# Side-chain swaps in a nanobody against a bacterial homeodomain-like protein

The nanobody covered a largely helical surface of a bacterial homeodomain-like domain-containing protein, where small hydrophobic side chains lay among aromatic and charged ones. All structures, and every gain or loss of binding described here, were estimated by computation rather than measured.

Target sequence: MTATLANPETAPPDKWVDHIAVERILLGRDPVGRPLTPAERAAAFPQLVDAGHTSTEICARLGISGSVYARMKRAYLAERDGETEQ

Starting nanobody: EVQLVESGGGLVQPGGSLRLSCAASGRPISRYDTAWFRQAPGQEREFVAGILWFGGVELYADSVRGRFTNSRDNSKNTLYLQMNSLRAEDTAVYYCAATRRSLFSFGYSASEFDYWGQGTLVTVSS

Co-folded model of the target and the binder:
Amino acid sequence: MTATLANPETAPPDKWVDHIAVERILLGRDPVGRPLTPAERAAAFPQLVDAGHTSTEICARLGISGSVYARMKRAYLAERDGETEQ
Amino acid sequence: EVQLVESGGGLVQPGGSLRLSCAASGRPISRYDTAWFRQAPGQEREFVAGILWFGGVELYADSVRGRFTNSRDNSKNTLYLQMNSLRAEDTAVYYCAATRRSLFSFGYSASEFDYWGQGTLVTVSS
Repeated sequence: MTATLANPETAPPDKWVDHIAVERILLGRDPVGRPLTPAERAAAFPQLVDAGHTSTEICARLGISGSVYARMKRAYLAERDGETEQ
Repeated sequence: EVQLVESGGGLVQPGGSLRLSCAASGRPISRYDTAWFRQAPGQEREFVAGILWFGGVELYADSVRGRFTNSRDNSKNTLYLQMNSLRAEDTAVYYCAATRRSLFSFGYSASEFDYWGQGTLVTVSS
């Protein structure tokens, strides 16, 4: 049986993370010529918040809505601030 | 400090499967970026798979994507690496590692990780 390859140029899966794309977004540059995956957005989000970027800029860089931003920020701050011991 | 102990390594035929475990103690593993690295003889440690503390984002090296799945069970304070469709080039000592720093900034460099297990040997041979 000859296997038919999936189209290799289709959008990556939601969980796909290309570290170059994330690194470029953290530097304020274009990613790899496609929308970020949800996983790539989550990977970049903490550093953008901790660097003090505005919600407008974070939304623009990650391609997310204000409501997605609010949800992610709430989750991030809860996890970051929930640490109990040094 | 967190302590890490790997287990589950062994001898397996090409195409086979193994599941590695990394039991953490001392601190909750959920507070760390975590990763599996491997080291073949004469090579430097190379990133295999990881899980970010925030969001549980799973990361995979291109060489293992689709074949390996890593996971974290916070209630057991344990990391797992499920390895399927094993190949001879997967032969290595596998390590789990943890850091409080961001895994992302440096291309998954081993130098970013402060805590390491002792390693468990995986041999893929016919």

Numbering ran sequentially along each chain, without an antibody scheme. All swaps were in the nanobody. Each design was built on and compared with the baseline, the best design so far, which stayed unchanged unless noted.

## The edges of the interface and CDR1

Design 1 combined Leu59Gly in CDR2 with Arg100Leu in CDR3. Leu59 had packed against target Val17, while Arg100 had only grazed target Glu85. Computed binding went down, and no reliable pose emerged. Glycine may have left Val17 uncovered.

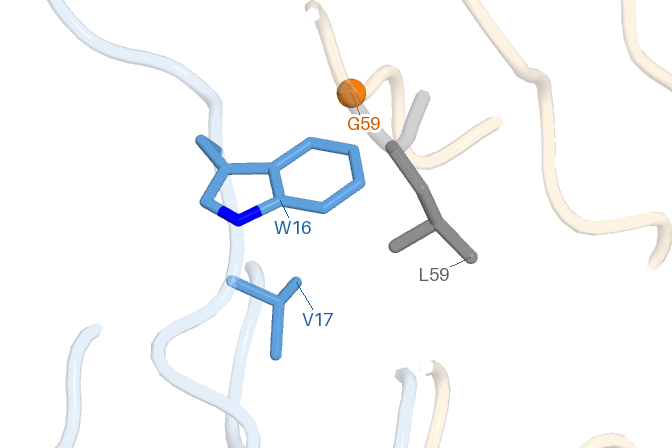
Leu59Gly near target Trp16 and Val17, with the old side chain gray, the new one orange and target residues blue. These views use one predicted model apiece and draw its polar contacts as dashes; only those that persist from model to model count as bonds in the text.

Design 2 carried Arg31Lys, Leu59Tyr and Ser102Gly. On the target, Arg31 had hydrogen-bonded to the Glu79 and Gly82 backbone, Leu59 had touched Val17, and Ser102 had hydrogen-bonded to Gln47. Predicted affinity decreased, with the pose uncertain. Losing the serine hydroxyl was one possible cause.

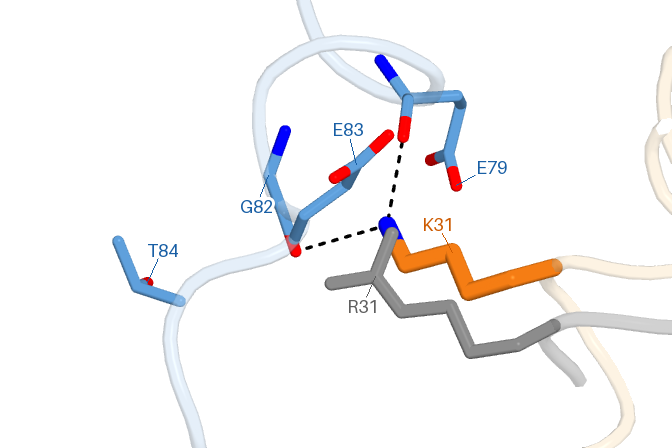
Arg31Lys near target Glu79 and Gly82.

Design 3 introduced Arg27Leu, Arg31Lys and Phe54Tyr. Arg27 had formed a salt bridge with target Glu85, Arg31 had made its backbone bonds, and Phe54 had packed against target Pro46, Ala75 and Tyr76. The swaps were predicted to strengthen binding, and this became the baseline. Tyr54 kept those partners, reached target Glu79 and hydrogen-bonded to the target Tyr76 backbone. Lys31 bonded only to Glu79, Leu27 made no lasting contact, and nanobody Val57 lost target Ala39. The salt bridge appeared dispensable, although no single swap could be credited.

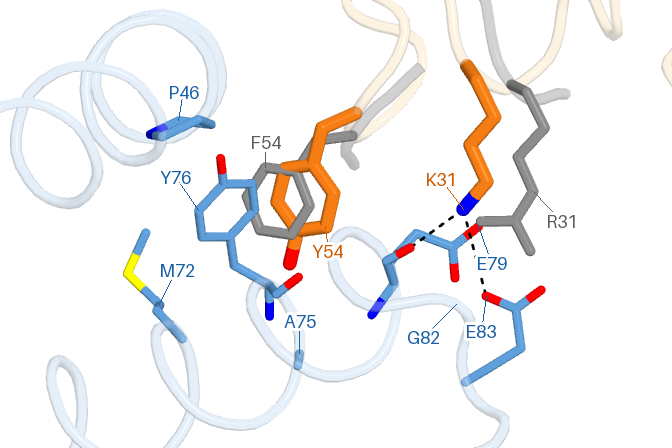
Phe54Tyr and Arg31Lys near target Pro46, Ala75, Tyr76 and Glu79.

Design 4 made Leu27Arg, Thr99Gly and Leu103Tyr, at positions without steady target contacts. Computed binding went down and the pose was unresolved. The contacts offered no explanation.

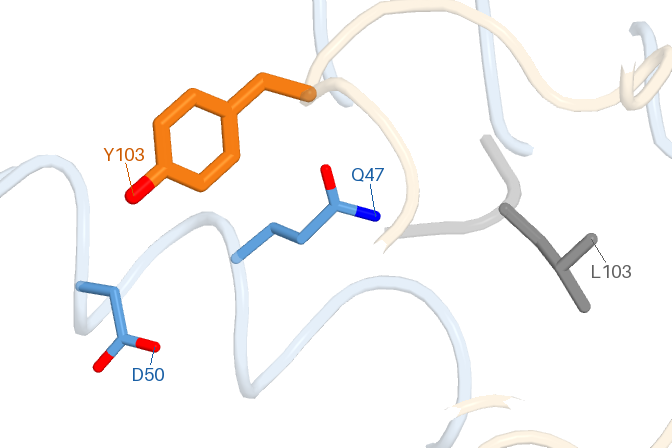
Leu103Tyr overlaid on the baseline pose, near target Gln47 and Asp50.

## CDR2 and the helical face

Design 5 paired Lys31Arg with Trp53Gly. Lys31 had bonded to the target Glu79 backbone, and Trp53 had lain against target Tyr76, Glu79 and Arg80. Predicted affinity decreased sharply, without a dependable pose. Removing the broad indole ring probably cost packing, though the arginine may also have contributed.

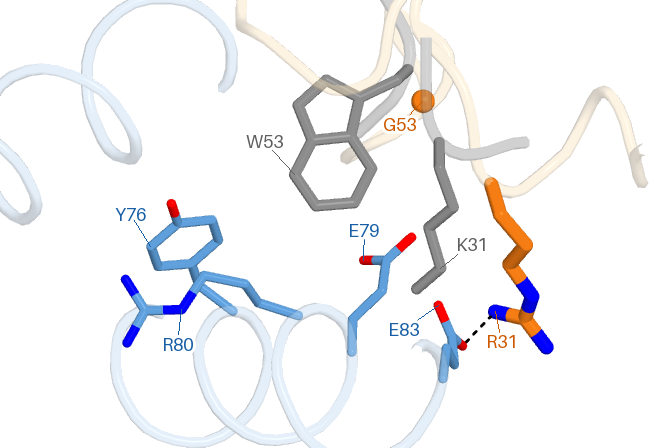
Trp53Gly and Lys31Arg near target Tyr76, Glu79 and Arg80.

Design 6 comprised Leu52Asp, Tyr54Trp and Leu59Met. The old residues had touched target Ala43, the Pro46–Tyr76 patch and Val17, respectively. The combination was predicted to weaken binding greatly, and placement was uncertain. A charge against alanine, or an oversized ring at 54, may have fitted poorly.

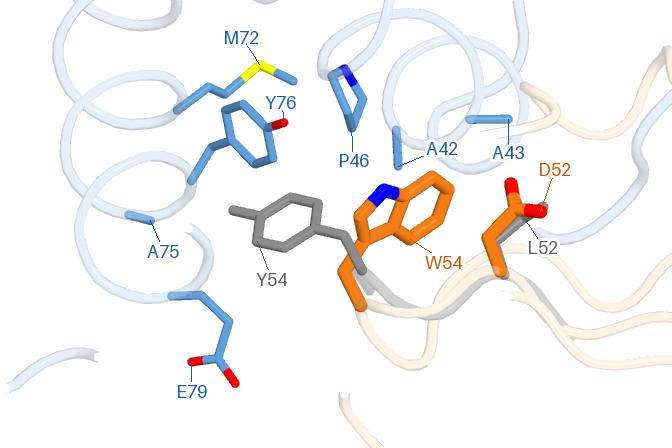
Tyr54Trp and Leu52Asp overlaid on the baseline pose, near target Ala43, Pro46 and Tyr76.

In design 7, Tyr54Gln, Leu59Phe and Tyr108Arg replaced contacts with the target's Pro46–Tyr76 patch, Val17 and His19. Computed binding went down, and the nanobody shifted. Gln54 now met target Ala42 and Ala43, Phe59 met target Glu23, and Arg108 had no stable partner. Nanobody Asp33 and Leu52 gained target Gln47, and Val57 gained target His19, but Lys31, Trp53 and Phe104 lost target Glu79, Arg80 and Val22, respectively. The new contacts apparently did not compensate.

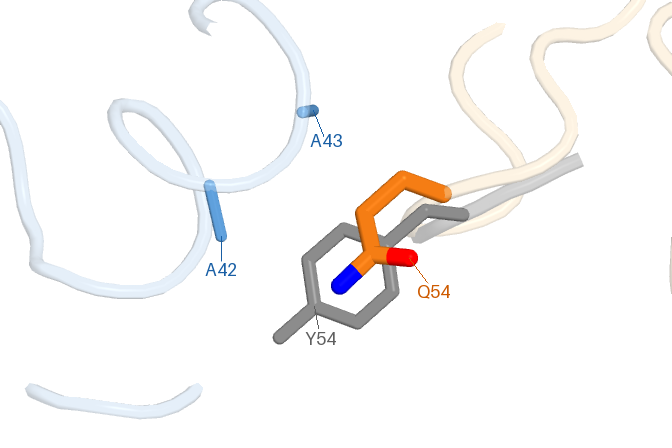
Tyr54Gln near target Ala42 and Ala43, with the old binder overlaid on the new pose.

## CDR3 and the neighboring loops

Design 8 joined Trp53Pro to Phe104Tyr. Trp53 had covered target Tyr76, Glu79 and Arg80, and Phe104 had nestled among target His19, Val22, Leu26 and Ala43. Predicted affinity decreased markedly, leaving no trustworthy pose. Proline may have distorted CDR2, and a hydroxyl may have suited the mostly nonpolar site at 104 poorly.

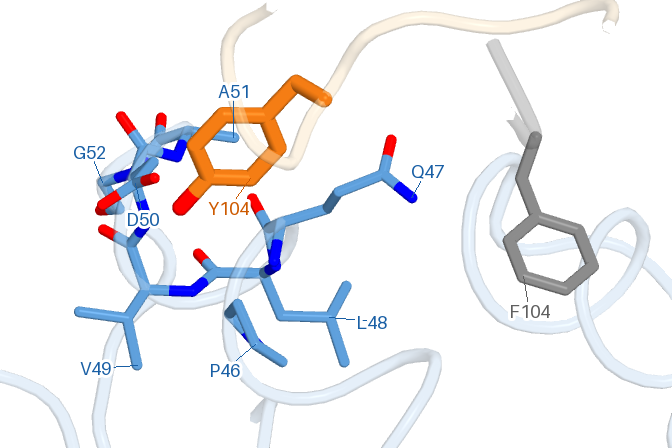
Phe104Tyr overlaid on the baseline pose, near target Pro46, Gln47 and Asp50.

Design 9 contained Ser105Asp and Tyr108His. Ser105 had brushed target Gln47, and Tyr108 had packed against target His19. Computed binding went down steeply, with no settled pose. The added charge or the smaller ring could have been responsible.

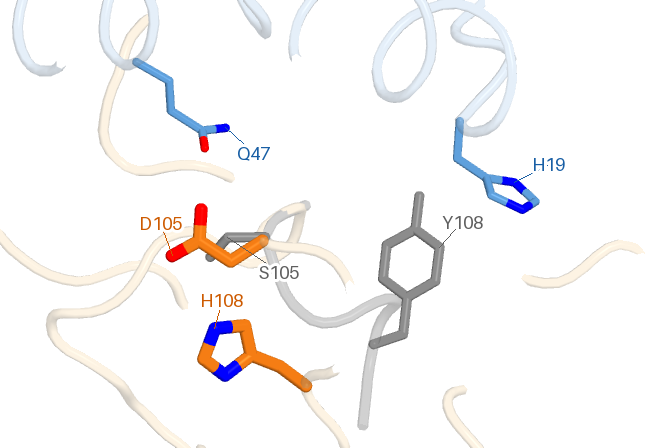
Tyr108His and Ser105Asp overlaid on the baseline pose, near target His19 and Gln47.

Design 10 used Lys31Arg and Leu59Tyr, altering the contacts with the target's Glu79 backbone and Val17. These were predicted to diminish binding substantially, and the pose was doubtful. Because the starting design had accommodated Arg31, the bulkier ring at 59 seemed the likelier cause.

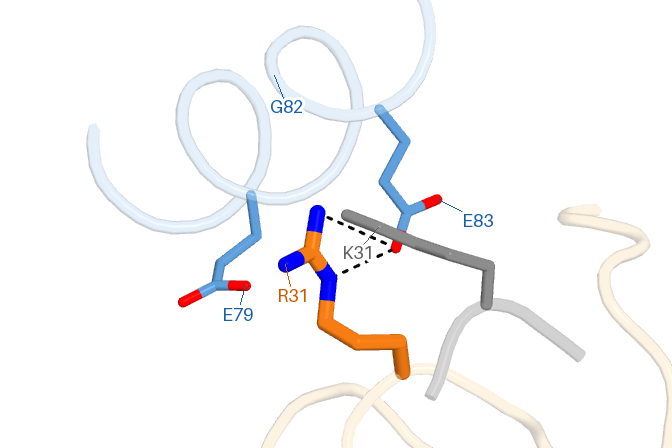
Lys31Arg near target Glu79, Gly82 and Glu83.

Design 11 brought together Trp53Gln, Tyr54Thr and Phe104Asn. The first two rings had covered the target around Tyr76, and the third around Val22. Predicted affinity decreased greatly, and no convincing pose remained. Smaller polar groups presumably could not replace so much aromatic packing.

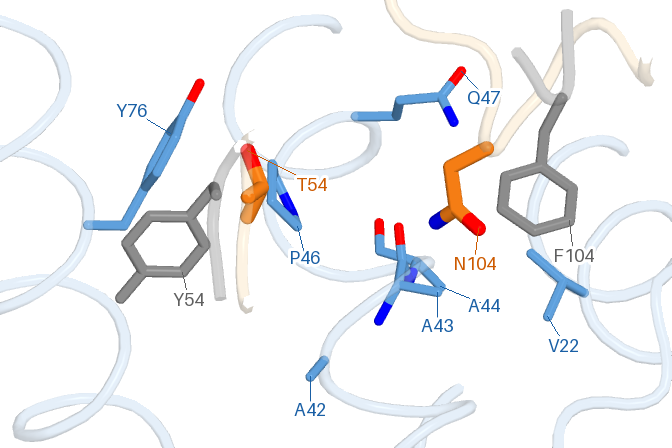
Phe104Asn and Tyr54Thr overlaid on the baseline pose, near target Val22, Ala43, Pro46 and Tyr76.

Design 12 carried Leu59Pro, Phe104Leu and Tyr108Leu, whose original side chains had contacted target Val17, the Val22 site and His19. Computed binding went down sharply, with placement unresolved. Hydrophobicity alone may have been insufficient, or proline may have strained the backbone.

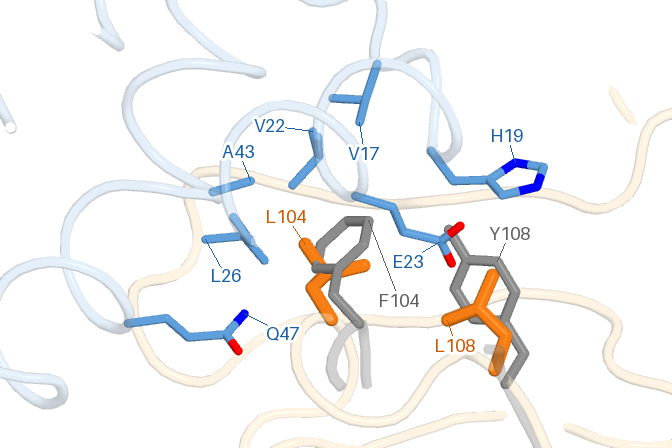
Phe104Leu and Tyr108Leu overlaid on the baseline pose, near target His19, Val22 and Leu26.

Design 13 combined Tyr54Phe, Phe104Tyr and Ser105Asn. The old residues had packed against the target's Pro46–Tyr76 patch and Val22 site, and lightly touched its Gln47. The swaps were predicted to weaken binding, and the pose was unreliable. Phe54 had been accommodated at the start, so suspicion fell more on the CDR3 swaps.

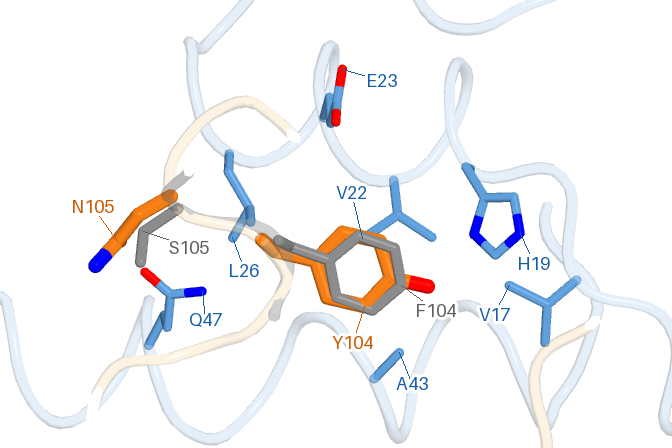
Phe104Tyr and Ser105Asn near target His19, Val22, Leu26 and Gln47.

Design 14 made Glu58Asp, Ser102Thr and Phe104Val. Glu58 had skimmed target Val17, Ser102 had bonded to and packed against target Gln47, and Phe104 had occupied the target's Val22 site. A large decrease in predicted affinity followed, without a clear pose. Valine was perhaps too short to fill that site.

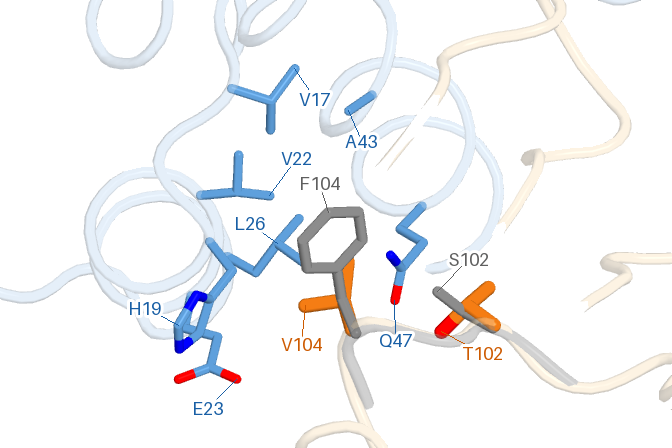
Phe104Val and Ser102Thr overlaid on the baseline pose, near target Val22, Leu26, Ala43 and Gln47.

Design 15 introduced Tyr54Phe, Phe104Tyr and Ser105Leu, changing the same contacts as design 13. Computed binding went down, with the pose in doubt. The similar result with polar and nonpolar residues at 105 suggested the shared Tyr104, although both could simply have been too large.

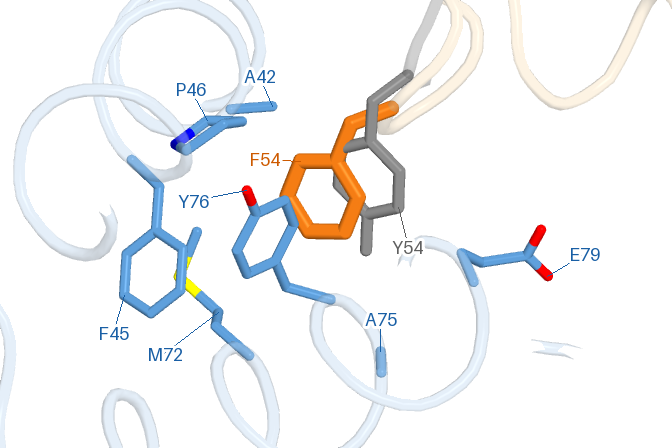
Tyr54Phe near target Pro46, Ala75, Tyr76 and Glu79.

## The contacts around target His19 and Glu79

Design 16 comprised Tyr54Thr, Gly107Ser and Tyr108Phe. Tyr54 had covered the target's Pro46–Tyr76 patch, Gly107 had grazed target Glu23, and Tyr108 had rested on target His19. Predicted affinity decreased, and placement was uncertain. Threonine probably covered less of the patch than a ring did.

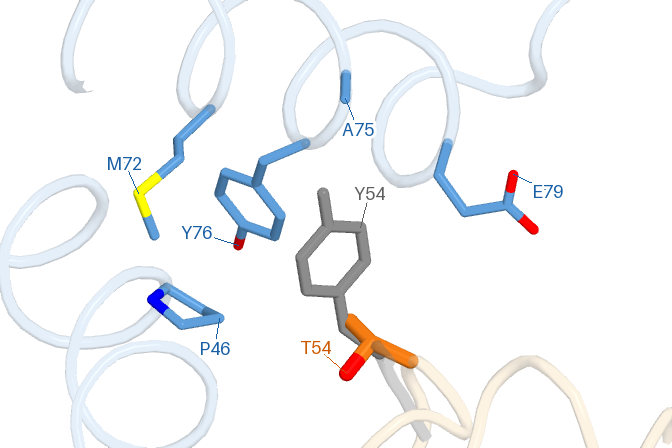
Tyr54Thr overlaid on the baseline pose, near target Pro46, Ala75 and Tyr76.

Design 17 paired Lys31Arg with Tyr108Asp, at the contacts with the target's Glu79 backbone and His19. The pair was predicted to diminish binding greatly and gave no dependable pose. Aspartate may have sacrificed ring packing against the histidine.

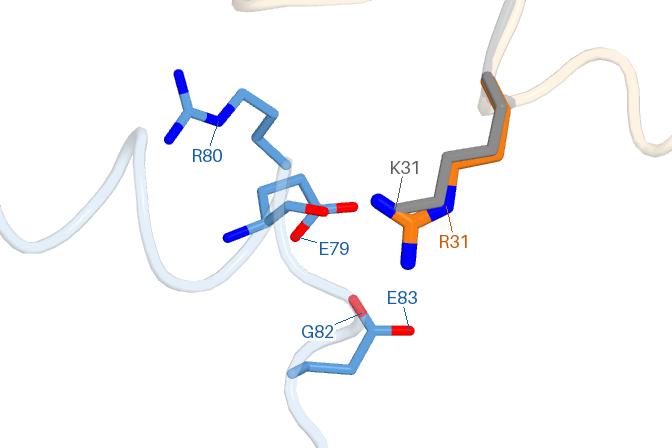
Lys31Arg overlaid on the baseline pose, near target Glu79, Arg80 and Gly82.

Design 18 combined Tyr54Phe and Gly55Met. Tyr54 had packed against target Pro46, Ala75, Tyr76 and Glu79 and bonded to the Tyr76 backbone, whereas Gly55 had lacked a steady partner. The swaps were predicted to boost binding greatly, making this the baseline. Phe54 lost the hydrogen bond but added target Ala42 and Phe45. Met55 packed against Ala42, and its backbone hydrogen-bonded to target Glu79. Nanobody Trp53 also reached target Pro46, and the nanobody Tyr60 backbone bonded to target His19. Broader nonpolar packing probably explained the gain, though neither swap was tested alone.

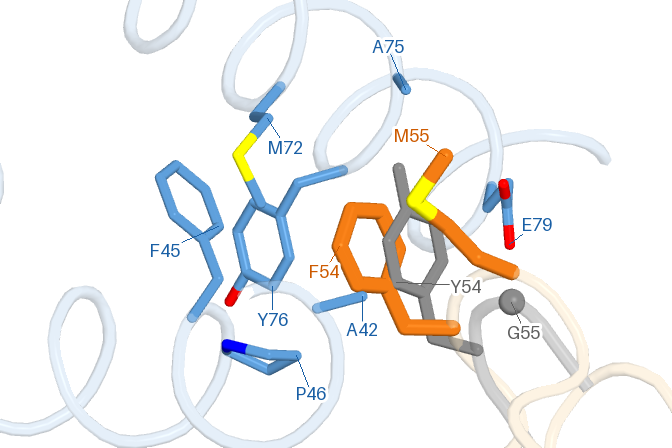
Tyr54Phe and Gly55Met near target Ala42, Phe45, Pro46, Tyr76 and Glu79.

## The interface as a whole

Design 18 was the best overall. It differed from the start by Arg27Leu, Arg31Lys and Gly55Met, with far stronger predicted binding and a confidently modelled interface.

Final nanobody: EVQLVESGGGLVQPGGSLRLSCAASGLPISKYDTAWFRQAPGQEREFVAGILWFMGVELYADSVRGRFTNSRDNSKNTLYLQMNSLRAEDTAVYYCAATRRSLFSFGYSASEFDYWGQGTLVTVSS

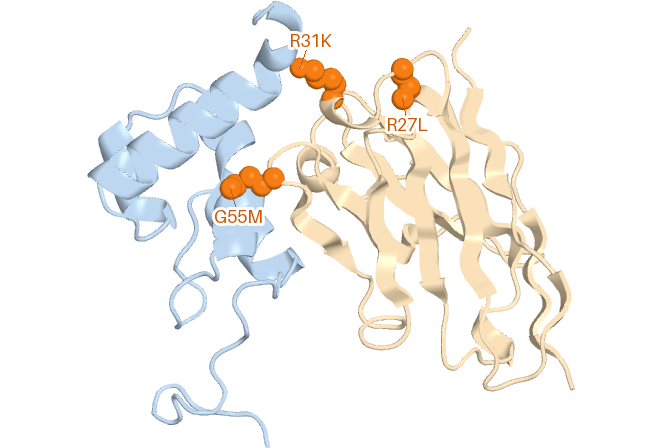
The final complex, with the target pale blue, the nanobody pale orange and side chains differing from the start as orange spheres.

The predictions favored two hydrophobic anchors. In CDR2, Trp53, Phe54 and Met55 covered the target from Ala42 and Pro46 across to Tyr76 and Glu79, with tyrosine also accommodated at 54. In CDR3, Phe104 sat against target Val22, Leu26 and Ala43. Aliphatic Leu52, Val57 and Leu59 added packing against target Ala43, Ala39 and Val17, respectively.

Around these anchors, the favored nanobody had Lys31 bonding to the target's Glu79 and Arg80 backbone, small hydroxyl-bearing Ser102 and Ser105 at target Gln47, and Tyr108 both packing against and bonding to target His19. Its framework Arg65 met target Trp16 and Val17, while the salt bridge to target Glu85 appeared unnecessary.

Although swaps were always tested in groups, the predictions argued against removing the rings at nanobody positions 53 and 54, replacing Leu59, Phe104 or Tyr108, and placing aspartate at 52 or 105.